# Nanobody mutations against a Brevibacterium metalloprotease

The target was a metalloprotease from Brevibacterium.

Target sequence: MTERPAEGFGRLLVERSGGIGGMLLVWEVDIDASTRRDDLGPRIAELPWSDSRQSDDGPQTTGADRFAYLIESRFGRVRFGESQMPSEWKQLVDDVREVVEPQRRQPG

Starting nanobody, numbered sequentially along the chain: QLQLVESGGGLVQAGGSLRLSCTASGSKYPMGWFRQGPGKEREFVAYINSKGDFTYYADSVKGRFTISRDNAKNTLYLQMNSLKSEDTAVYYCAAFDLGIRRYTVWGKGTRVTVSS

A model of the two together, with the target as the first chain:
């Protein structure tokens, strides 16, 4: 008999770039341990994730975008400029910000 | 309008097995099974996404219960093995509404009684 690693919805990572000095803000949530598991889990499991990573040549930003987002989970990863983020993804990011405090990190 | 109808509940001895079904009248949704035991609040049992390729279980049922679906038949299943008296409850299937961000459609439930 062996202990199983978490099979659940897993962890959700949201990274915002474009801050002063190149600072990254990172929100990381263990969905299965979160008070929001019952609404965040099903939403994350239905979102249109990409099976392949987006290019590393930077976020899809324009001159109007101040921030870019990377969102990653067990289901995949996506990148959006702030102005290009679809509403369901924006709502997810807003909900994650309510659940955890971000960490500052160096790019890379 | 989506309607959900559970079936397959009954009386079973501890250590036994039972398979619940839930028929849906409409489109594919993320689905869950919930249960409410005597004098208890309703609790989560298992989740399956709309495609049926991802599942999630409450710790109390992991390894004993299996959620599955047949989308061609619009039917959700819960296979319950190694049943315990603590599994005695009314079992509900429910559909998750992504727009409202919660389970909004519920069946009327099917009763499972596990005797010792």
């Amino acid at each position: 008999m062996t202990e199983r690693p978490a099979e659940g919805f897993g962890r959700l990572l949201v990274e915002r770039s474009g801050g002063i000095g190149g600072m990254l803000l990172v929100w990381e949530v263990d969905i299965d341990a979160s008070t929001r598991r019952d609404d965040l889990g099903p939403r994350i499991a239905e979102l249109p994730w990409s099976d392949s990573r987006q290019s590393d040549d930077g976020p899809q930003t324009t001159g109007a975008d101040r921030f870019a987002y990377l969102i990653e989970s067990r289901f995949g990863r996506v990148r959006f400029g702030e102005s290009q983020m679809p509403s369901e993804w924006k709502q997810l990011v807003d909900d994650v910000r309510e659940v955890v405090e971000p960490q500052r990190r160096q790019p890379g | 309008q989506l309607q959900l109808v559970e079936s397959g509940g009954g009386l079973v001895q501890a250590g036994g097995s039972l398979r619940l079904s839930c028929t849906a009248s409409g489109s594919k949704y993320p689905m869950g099974w919930f249960r409410q035991g005597p004098g208890k609040e309703r609790e989560f049992v298992a989740y399956i996404n709309s495609k049926g390729d991802f599942t999630y279980y409450a710790d109390s049922v992991k390894g004993r219960f299996t959620i599955s679906r047949d989308n061609a038949k619009n039917t959700l299943y819960l296979q319950m093995n190694s049943l315990k008296s603590e599994d005695t409850a009314v079992y509900y299937c429910a559909a998750f509404d992504l727009g409202i961000r919660r389970y909004t459609v519920w069946g009327k439930g099917t009763r499972v009684t596990v005797s010792s």

All structures and binding outcomes here were predicted by computation, and none was measured.

## Trial 1: K28G and Y56V

Binder K28, in CDR1, had no lasting target contact. Y56, beside CDR2, lay against target G8, F9 and R37 and hydrogen-bonded to R37.

For the K28G/Y56V variant, predicted affinity improved greatly, and it replaced the starting design as the reference. V56 kept target G8 and F9 but released R37, while G28 made no steady contact. Binder F44 now met target R37, and binder Y103 reached target D38 and P42. Some contacts disappeared, including the salt bridge from binder R101 to target D95. The smaller valine may have let the binder settle against the helical surface, although G28 could also have contributed.

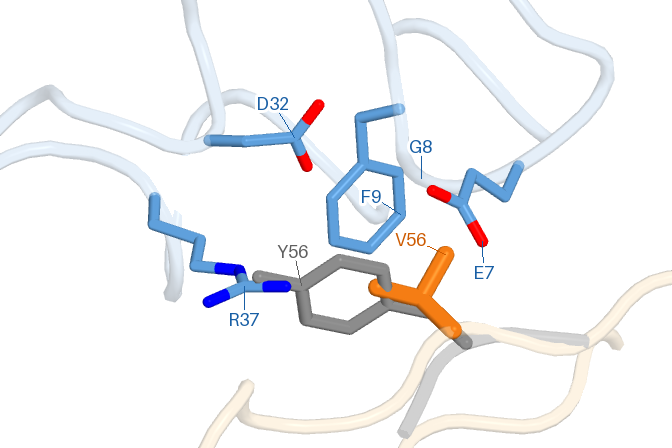
Y56V near target E7, G8, F9, D32 and R37, with the old side chain gray, the new one orange and target residues blue. These views use one predicted model apiece and draw its polar contacts as dashes; the text goes by what most predictions agree on, which may be fewer bonds.

## Trial 2: P30S and L98Y

Binder P30 in CDR1 and L98 in CDR3 both rested against E46, on a target helix.

Set against the reference, P30S/L98Y was predicted to bind much more weakly. Both new residues hydrogen-bonded to target E46, and Y98 also touched target R43, but binder R101 lost its hydrogen bond to target Q91. The added bonds may not have repaid the cost of stripping water from polar groups or giving up proline's rigidity.

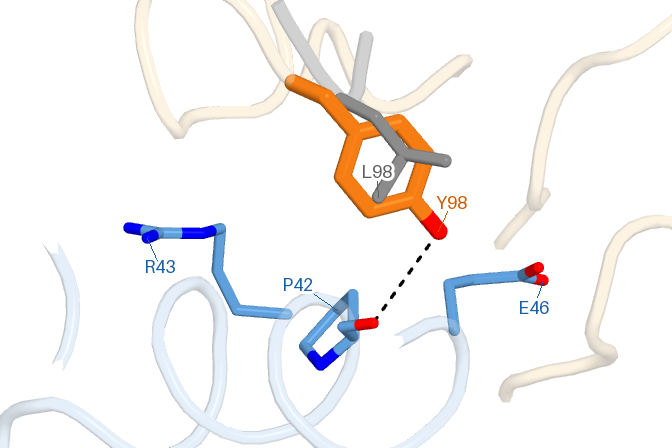
L98Y beside target P42, R43 and E46.

## Trial 3: F54Y and R102E

Binder F54, in CDR2, sat among target F9, A45, R74 and F75. R102, in CDR3, had no steady partner on the target.

The F54Y/R102E pair was expected to leave the binder less able to bind than the reference. Y54 hydrogen-bonded to target R74 and the G8 backbone but left F9 and A45, and binder Y103 lost target P42. E102 made no lasting contact. The hydroxyl may have drawn the ring out of its nonpolar seat, though the charge reversal could also have mattered.

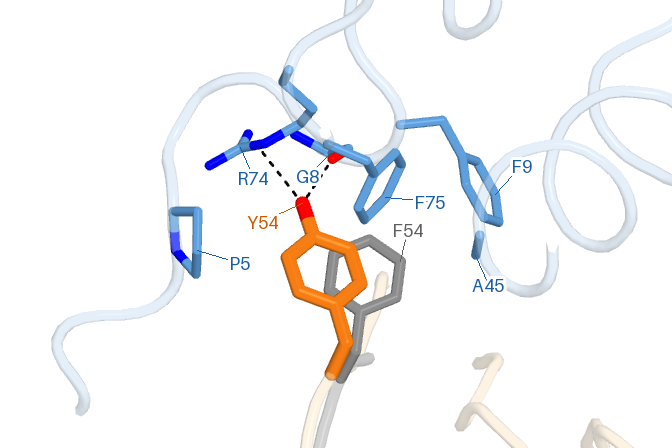
F54Y among target P5, G8, F9, A45, R74 and F75.

## Trial 4: Y47N and R101G

Binder Y47, at the edge of CDR2, covered target F9, P42 and A45. R101, in CDR3, touched target Q91 with a hydrogen bond and lay against target R43 despite their like charges.

The computed outcome for Y47N/R101G was a binder likely far looser than the reference. No reliable bound arrangement emerged, so new contacts could not be read. Removing two large side chains plausibly left too little surface against the target.

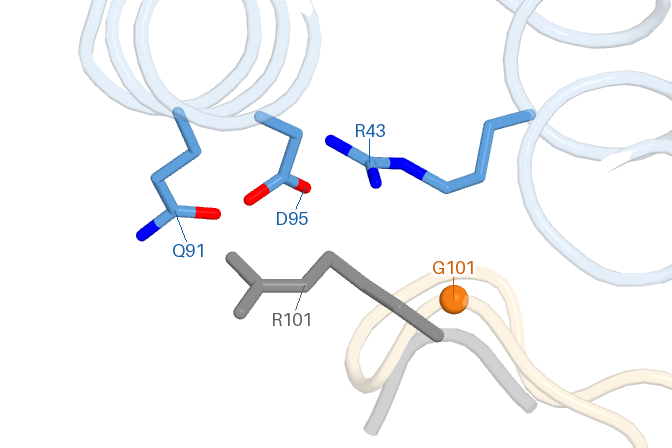
R101G laid onto the reference pose, with target R43, Q91 and D95.

## Trial 5: S50R and V56Y

Binder S50, in CDR2, hydrogen-bonded to target E46 through both backbone and side chain. V56 touched target G8 and F9.

In mutant S50R/V56Y, predicted binding was sharply diminished relative to the reference. R50 formed a salt bridge with target E46, and Y56 regained target R37. However, binder F44, R101 and Y103 lost interactions with target R37, Q91 and P42, respectively. This partly reversed trial 1, suggesting that Y56 competed with F44 for R37, though the bulk of R50 was another possible cause.

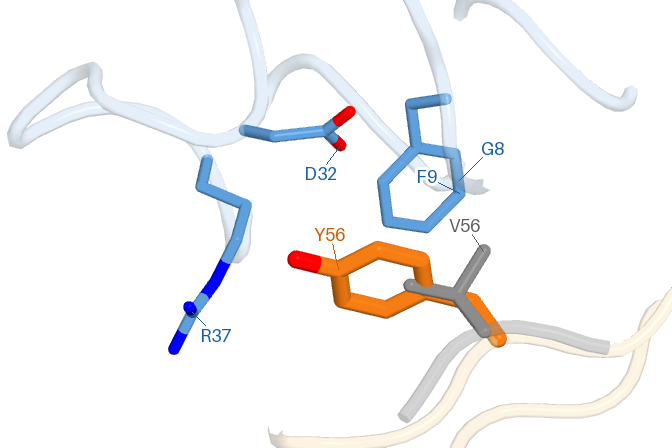
V56Y near target G8, F9, D32 and R37.

## Trial 6: Y47I and F96M

Binder Y47 contacted target F9, P42 and A45, while F96, in CDR3, lay along the helical target residues D39, P42 and R43.

Carrying Y47I/F96M, the binder was severely impaired in predicted binding relative to the reference. It could not be placed on the target with confidence. Both replacements were hydrophobic, so the surface around target P42 may have needed the shape of the rings as well as their nonpolar character.

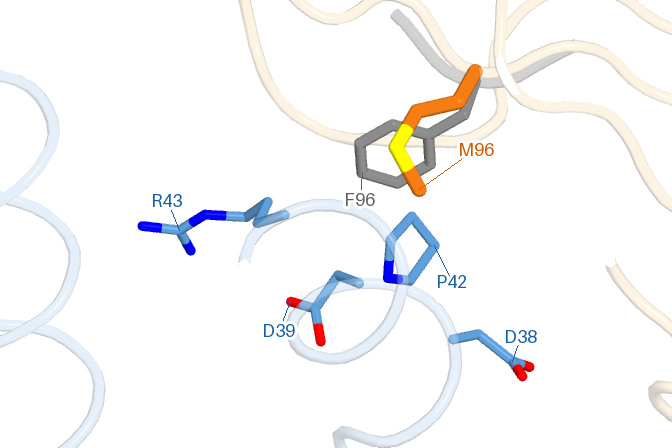
F96M laid onto the reference pose, with target D38, D39, P42 and R43.

## Trial 7: V56G and F96V

Binder V56 met the target loop at G8 and F9, and F96 met target D39, P42 and R43.

For V56G/F96V, computed affinity fell far below that of the reference. The binder took a different pose, with G56 only grazing target S87 and E88, and V96 brushing target E46 and P48. Trimming both side chains probably removed the packing that had located it at the original site.

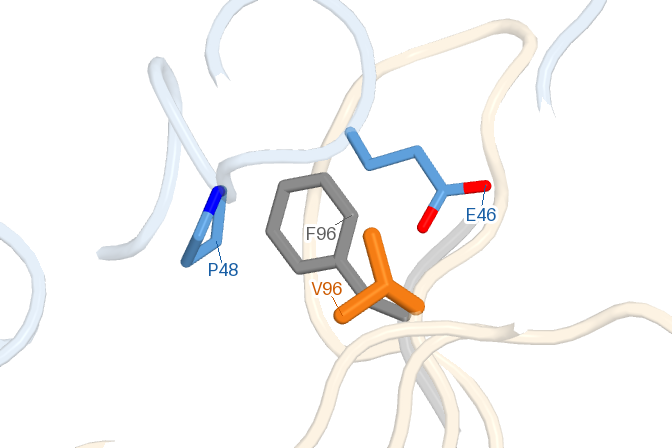
F96V near target E46 and P48, with the old binder laid onto the new pose.

## Trial 8: P30N and Y103H

Binder P30 touched target E46, and Y103, in CDR3, leaned on target D38 and P42.

Compared with the reference, P30N/Y103H was modelled as binding far more weakly. The complex was too uncertain to give contacts. Asparagine may have loosened CDR1, or the smaller histidine ring may have covered the target helix less well.

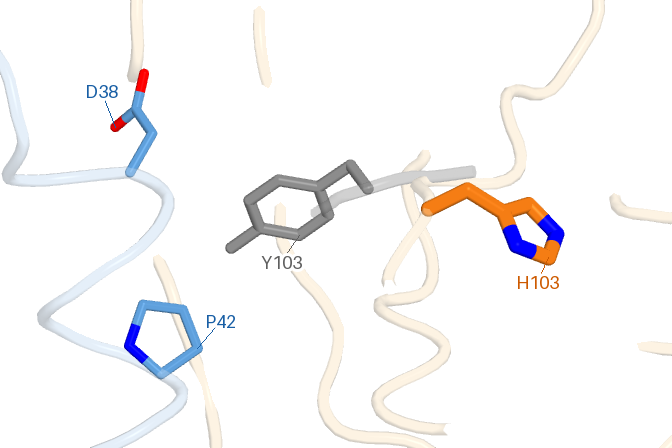
Y103H laid onto the reference pose, with target D38 and P42.

## Trial 9: V56Y and I100P

Binder V56 rested on target G8 and F9, while I100, in CDR3, had no persistent target contact.

The V56Y/I100P pair was predicted to leave the binder much less able to bind than the reference. No dependable pose was found. Tyrosine may have crowded the area near target R37, and proline could have bent the loop carrying binder F96 and Y103.

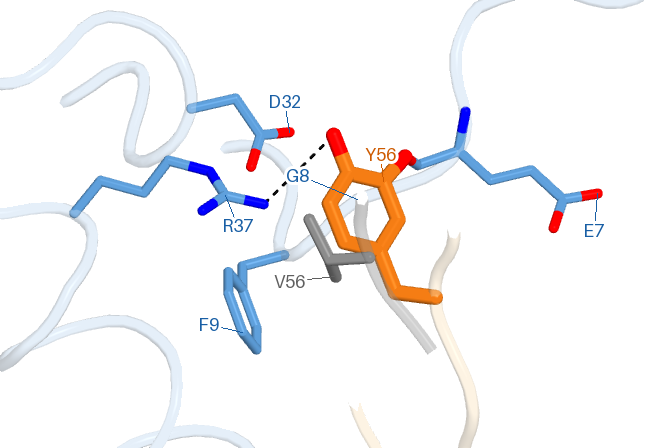
V56Y with target E7, G8, F9, D32 and R37.

## Trial 10: F54Y and V56Y

Binder F54 and V56 shared target F9. F54 also touched target A45, R74 and F75, and V56 touched target G8.

The prediction for F54Y/V56Y was a much looser binder than the reference. Its position on the target remained unresolved. Both mutations had appeared in earlier unfavorable pairs, consistent with this patch accommodating added bulk and hydroxyls poorly, but neither was tested alone.

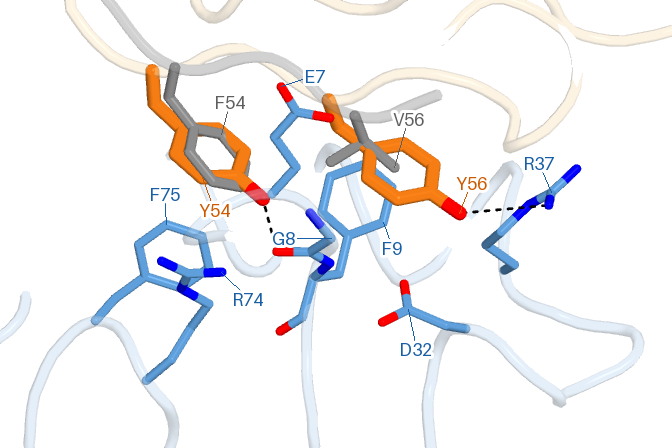
F54Y and V56Y with target E7, G8, F9, D32, R37, R74 and F75.

## Trial 11: Y47W and L98H

Binder Y47 spanned target F9, P42 and A45, and L98 lay against target E46.

In mutant Y47W/L98H, modelled binding was greatly diminished from the reference. There was no trustworthy complex to inspect. Tryptophan may have been too wide for the space between the target's loop and helix, or histidine a poor substitute for leucine's nonpolar surface.

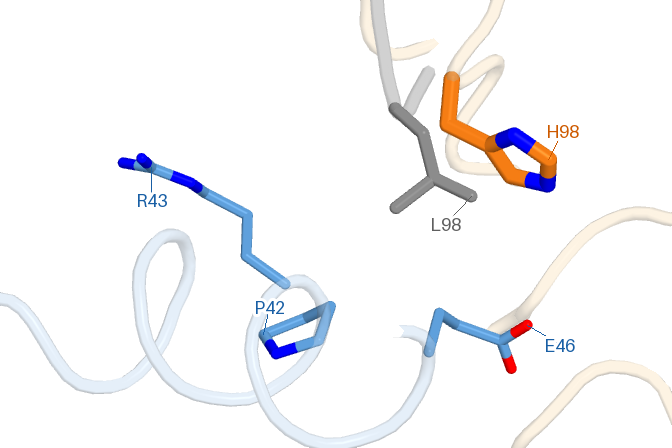
L98H laid onto the reference pose, with target P42, R43 and E46.

## Trial 12: Y47L and Y103K

Binder Y47 and Y103 both touched target P42. Y47 also reached target F9 and A45, and Y103 reached target D38.

With Y47L/Y103K, predicted binding was heavily impaired in relation to the reference. L47 kept F9 and P42 but missed A45, and K103 had no stable contact. Binder F96 lost target D39 and R43, binder F54 lost target R74, and binder R102 approached the like-charged target R43. Binder P30 and L98 gained some packing, but losing the two rings appeared to unsettle the wider interface.

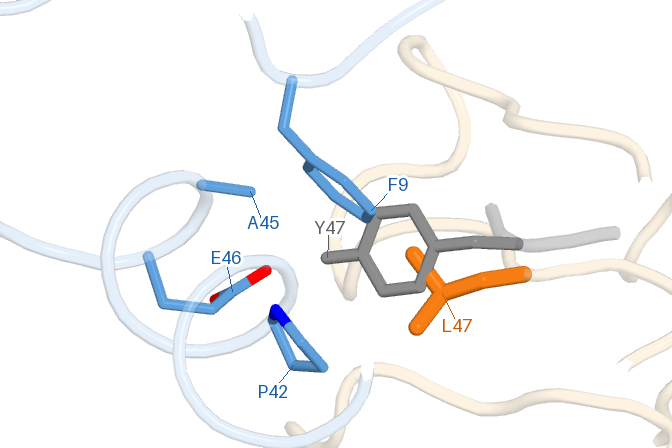
Y47L beside target F9, P42, A45 and E46.

## Trial 13: Y47D and L98I

Binder Y47 covered the nonpolar target residues F9, P42 and A45, while L98 contacted target E46.

For Y47D/L98I, expected affinity declined steeply from the reference. No convincing binding mode was obtained. Burying a short, charged aspartate against that patch would probably be costly, although an effect of isoleucine's different branching could not be excluded.

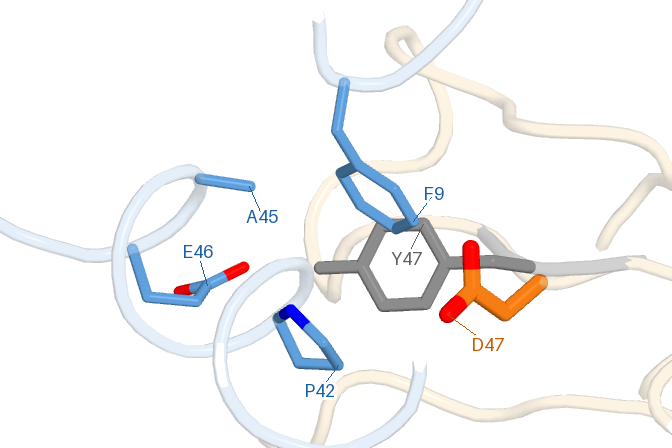
Y47D laid onto the reference pose, with target F9, P42, A45 and E46.

## Trial 14: Y47K and F54V

Binder Y47 and F54 both lay against target F9 and A45, with Y47 extending to target P42 and F54 to target R74 and F75.

Against the reference, Y47K/F54V was computed to bind far more weakly. Its placement was uncertain. A flexible, charged lysine and a small valine probably could not replace the aromatic cover over target F9.

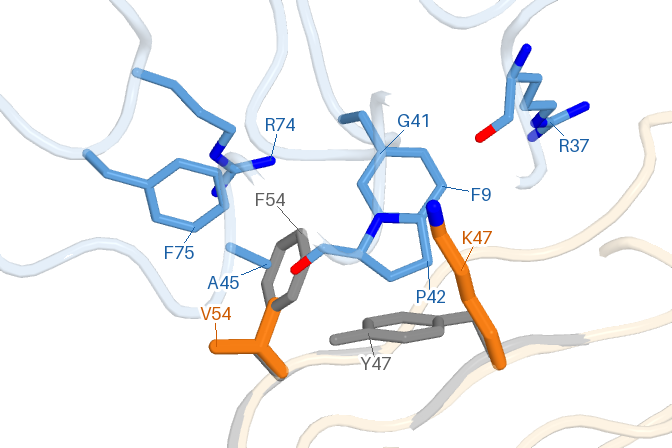
F54V and Y47K laid onto the reference pose, with target F9, R37, G41, P42, A45, R74 and F75.

## Trial 15: Y47W and F96H

Binder Y47 touched target F9, P42 and A45, and F96 touched target D39, P42 and R43.

The Y47W/F96H pair was expected to leave the binder far less able to bind than the reference. The modelling did not settle on a pose. Both positions remained aromatic, suggesting that ring size or polarity also mattered around target P42.

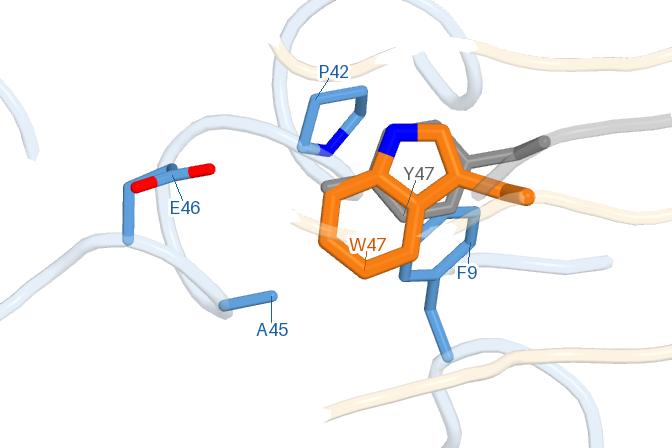
Y47W with target F9, P42, A45 and E46.

## Trial 16: I100K and T104S

Binder I100 and T104 both sat in CDR3 without steady target contacts.

The computed outcome for I100K/T104S was a binder likely tighter than the reference, and it became the new reference. Neither K100 nor S104 made a lasting contact, so the contacts did not explain the gain. Lysine may have suited an exposed site better than isoleucine, or serine may have eased the loop's conformation.

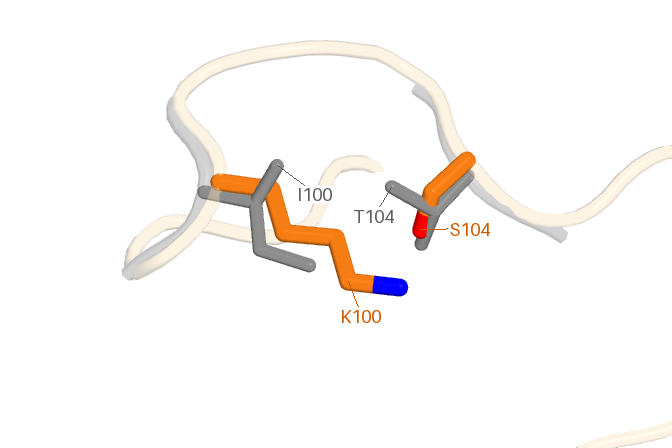
I100K and T104S, with no target residue close enough to be drawn.

## Trial 17: F54W and Y103K

Binder F54 nestled among target F9, A45, R74 and F75, and Y103 rested on target D38 and P42.

In mutant F54W/Y103K, predicted binding was strongly diminished from the new reference. No bound geometry could be trusted. K103 had failed to engage the target in trial 12 and may have done so again, while tryptophan may have overfilled the space left by F54.

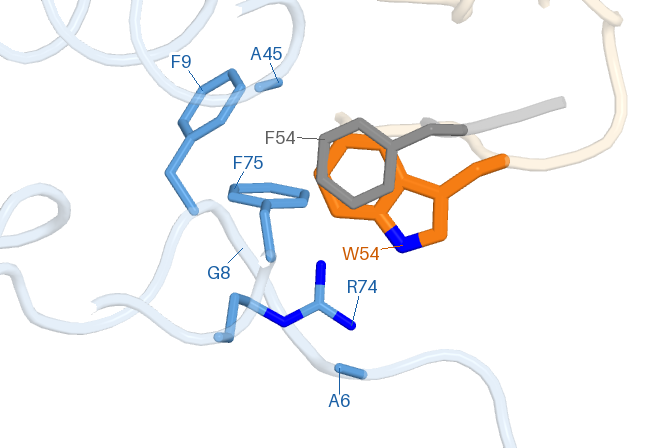
F54W among target A6, G8, F9, A45, R74 and F75.

## Final design and target preferences

The best design came from trial 16 and carried K28G, Y56V, I100K and T104S. It was predicted to bind far better than the start, with a confidently modelled interface.

Final sequence: QLQLVESGGGLVQAGGSLRLSCTASGSGYPMGWFRQGPGKEREFVAYINSKGDFTVYADSVKGRFTISRDNAKNTLYLQMNSLKSEDTAVYYCAAFDLGKRRYSVWGKGTRVTVSS

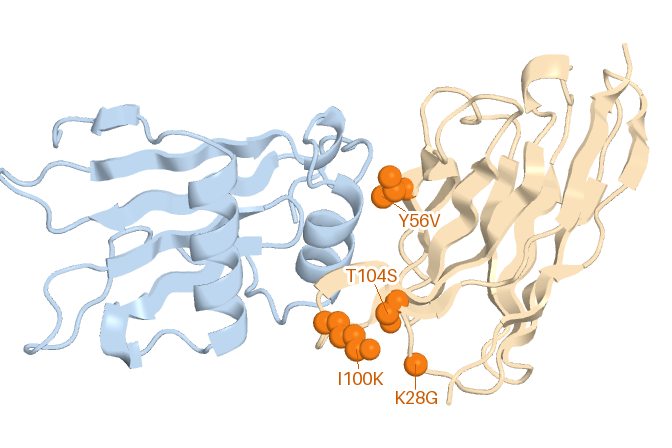
The whole final complex, with the target pale blue, the binder pale orange and the side chains that differ from the start as orange spheres.

The predictions favored aromatic cover over the target's F9 loop and the helical surface around P42. Binder Y47 bridged the two, F54 extended to target R74 and F75, and F96 and Y103 lay along the helix. A compact valine suited binder position 56, apparently leaving room for framework F44 to reach target R37.

Around target E46, the favored binder residues were a small hydrogen-bonding S50 and nonpolar P30 and L98. In the final model, binder F34 also touched target D38, binder R101 lay against target R43 and Q91, and binder K62 formed a salt bridge with target E7.

Because mutations came in pairs, preferences at single positions remained inferences. Within that limit, the predictions argued against replacing binder Y47, F54, F96 or Y103, even with the other rings tried, and against tyrosine or glycine at 56 or proline at 100. They favored keeping the existing packing over trading it for extra hydrogen bonds or a salt bridge, with glycine at 28, lysine at 100 and serine at 104 just outside the contact surface.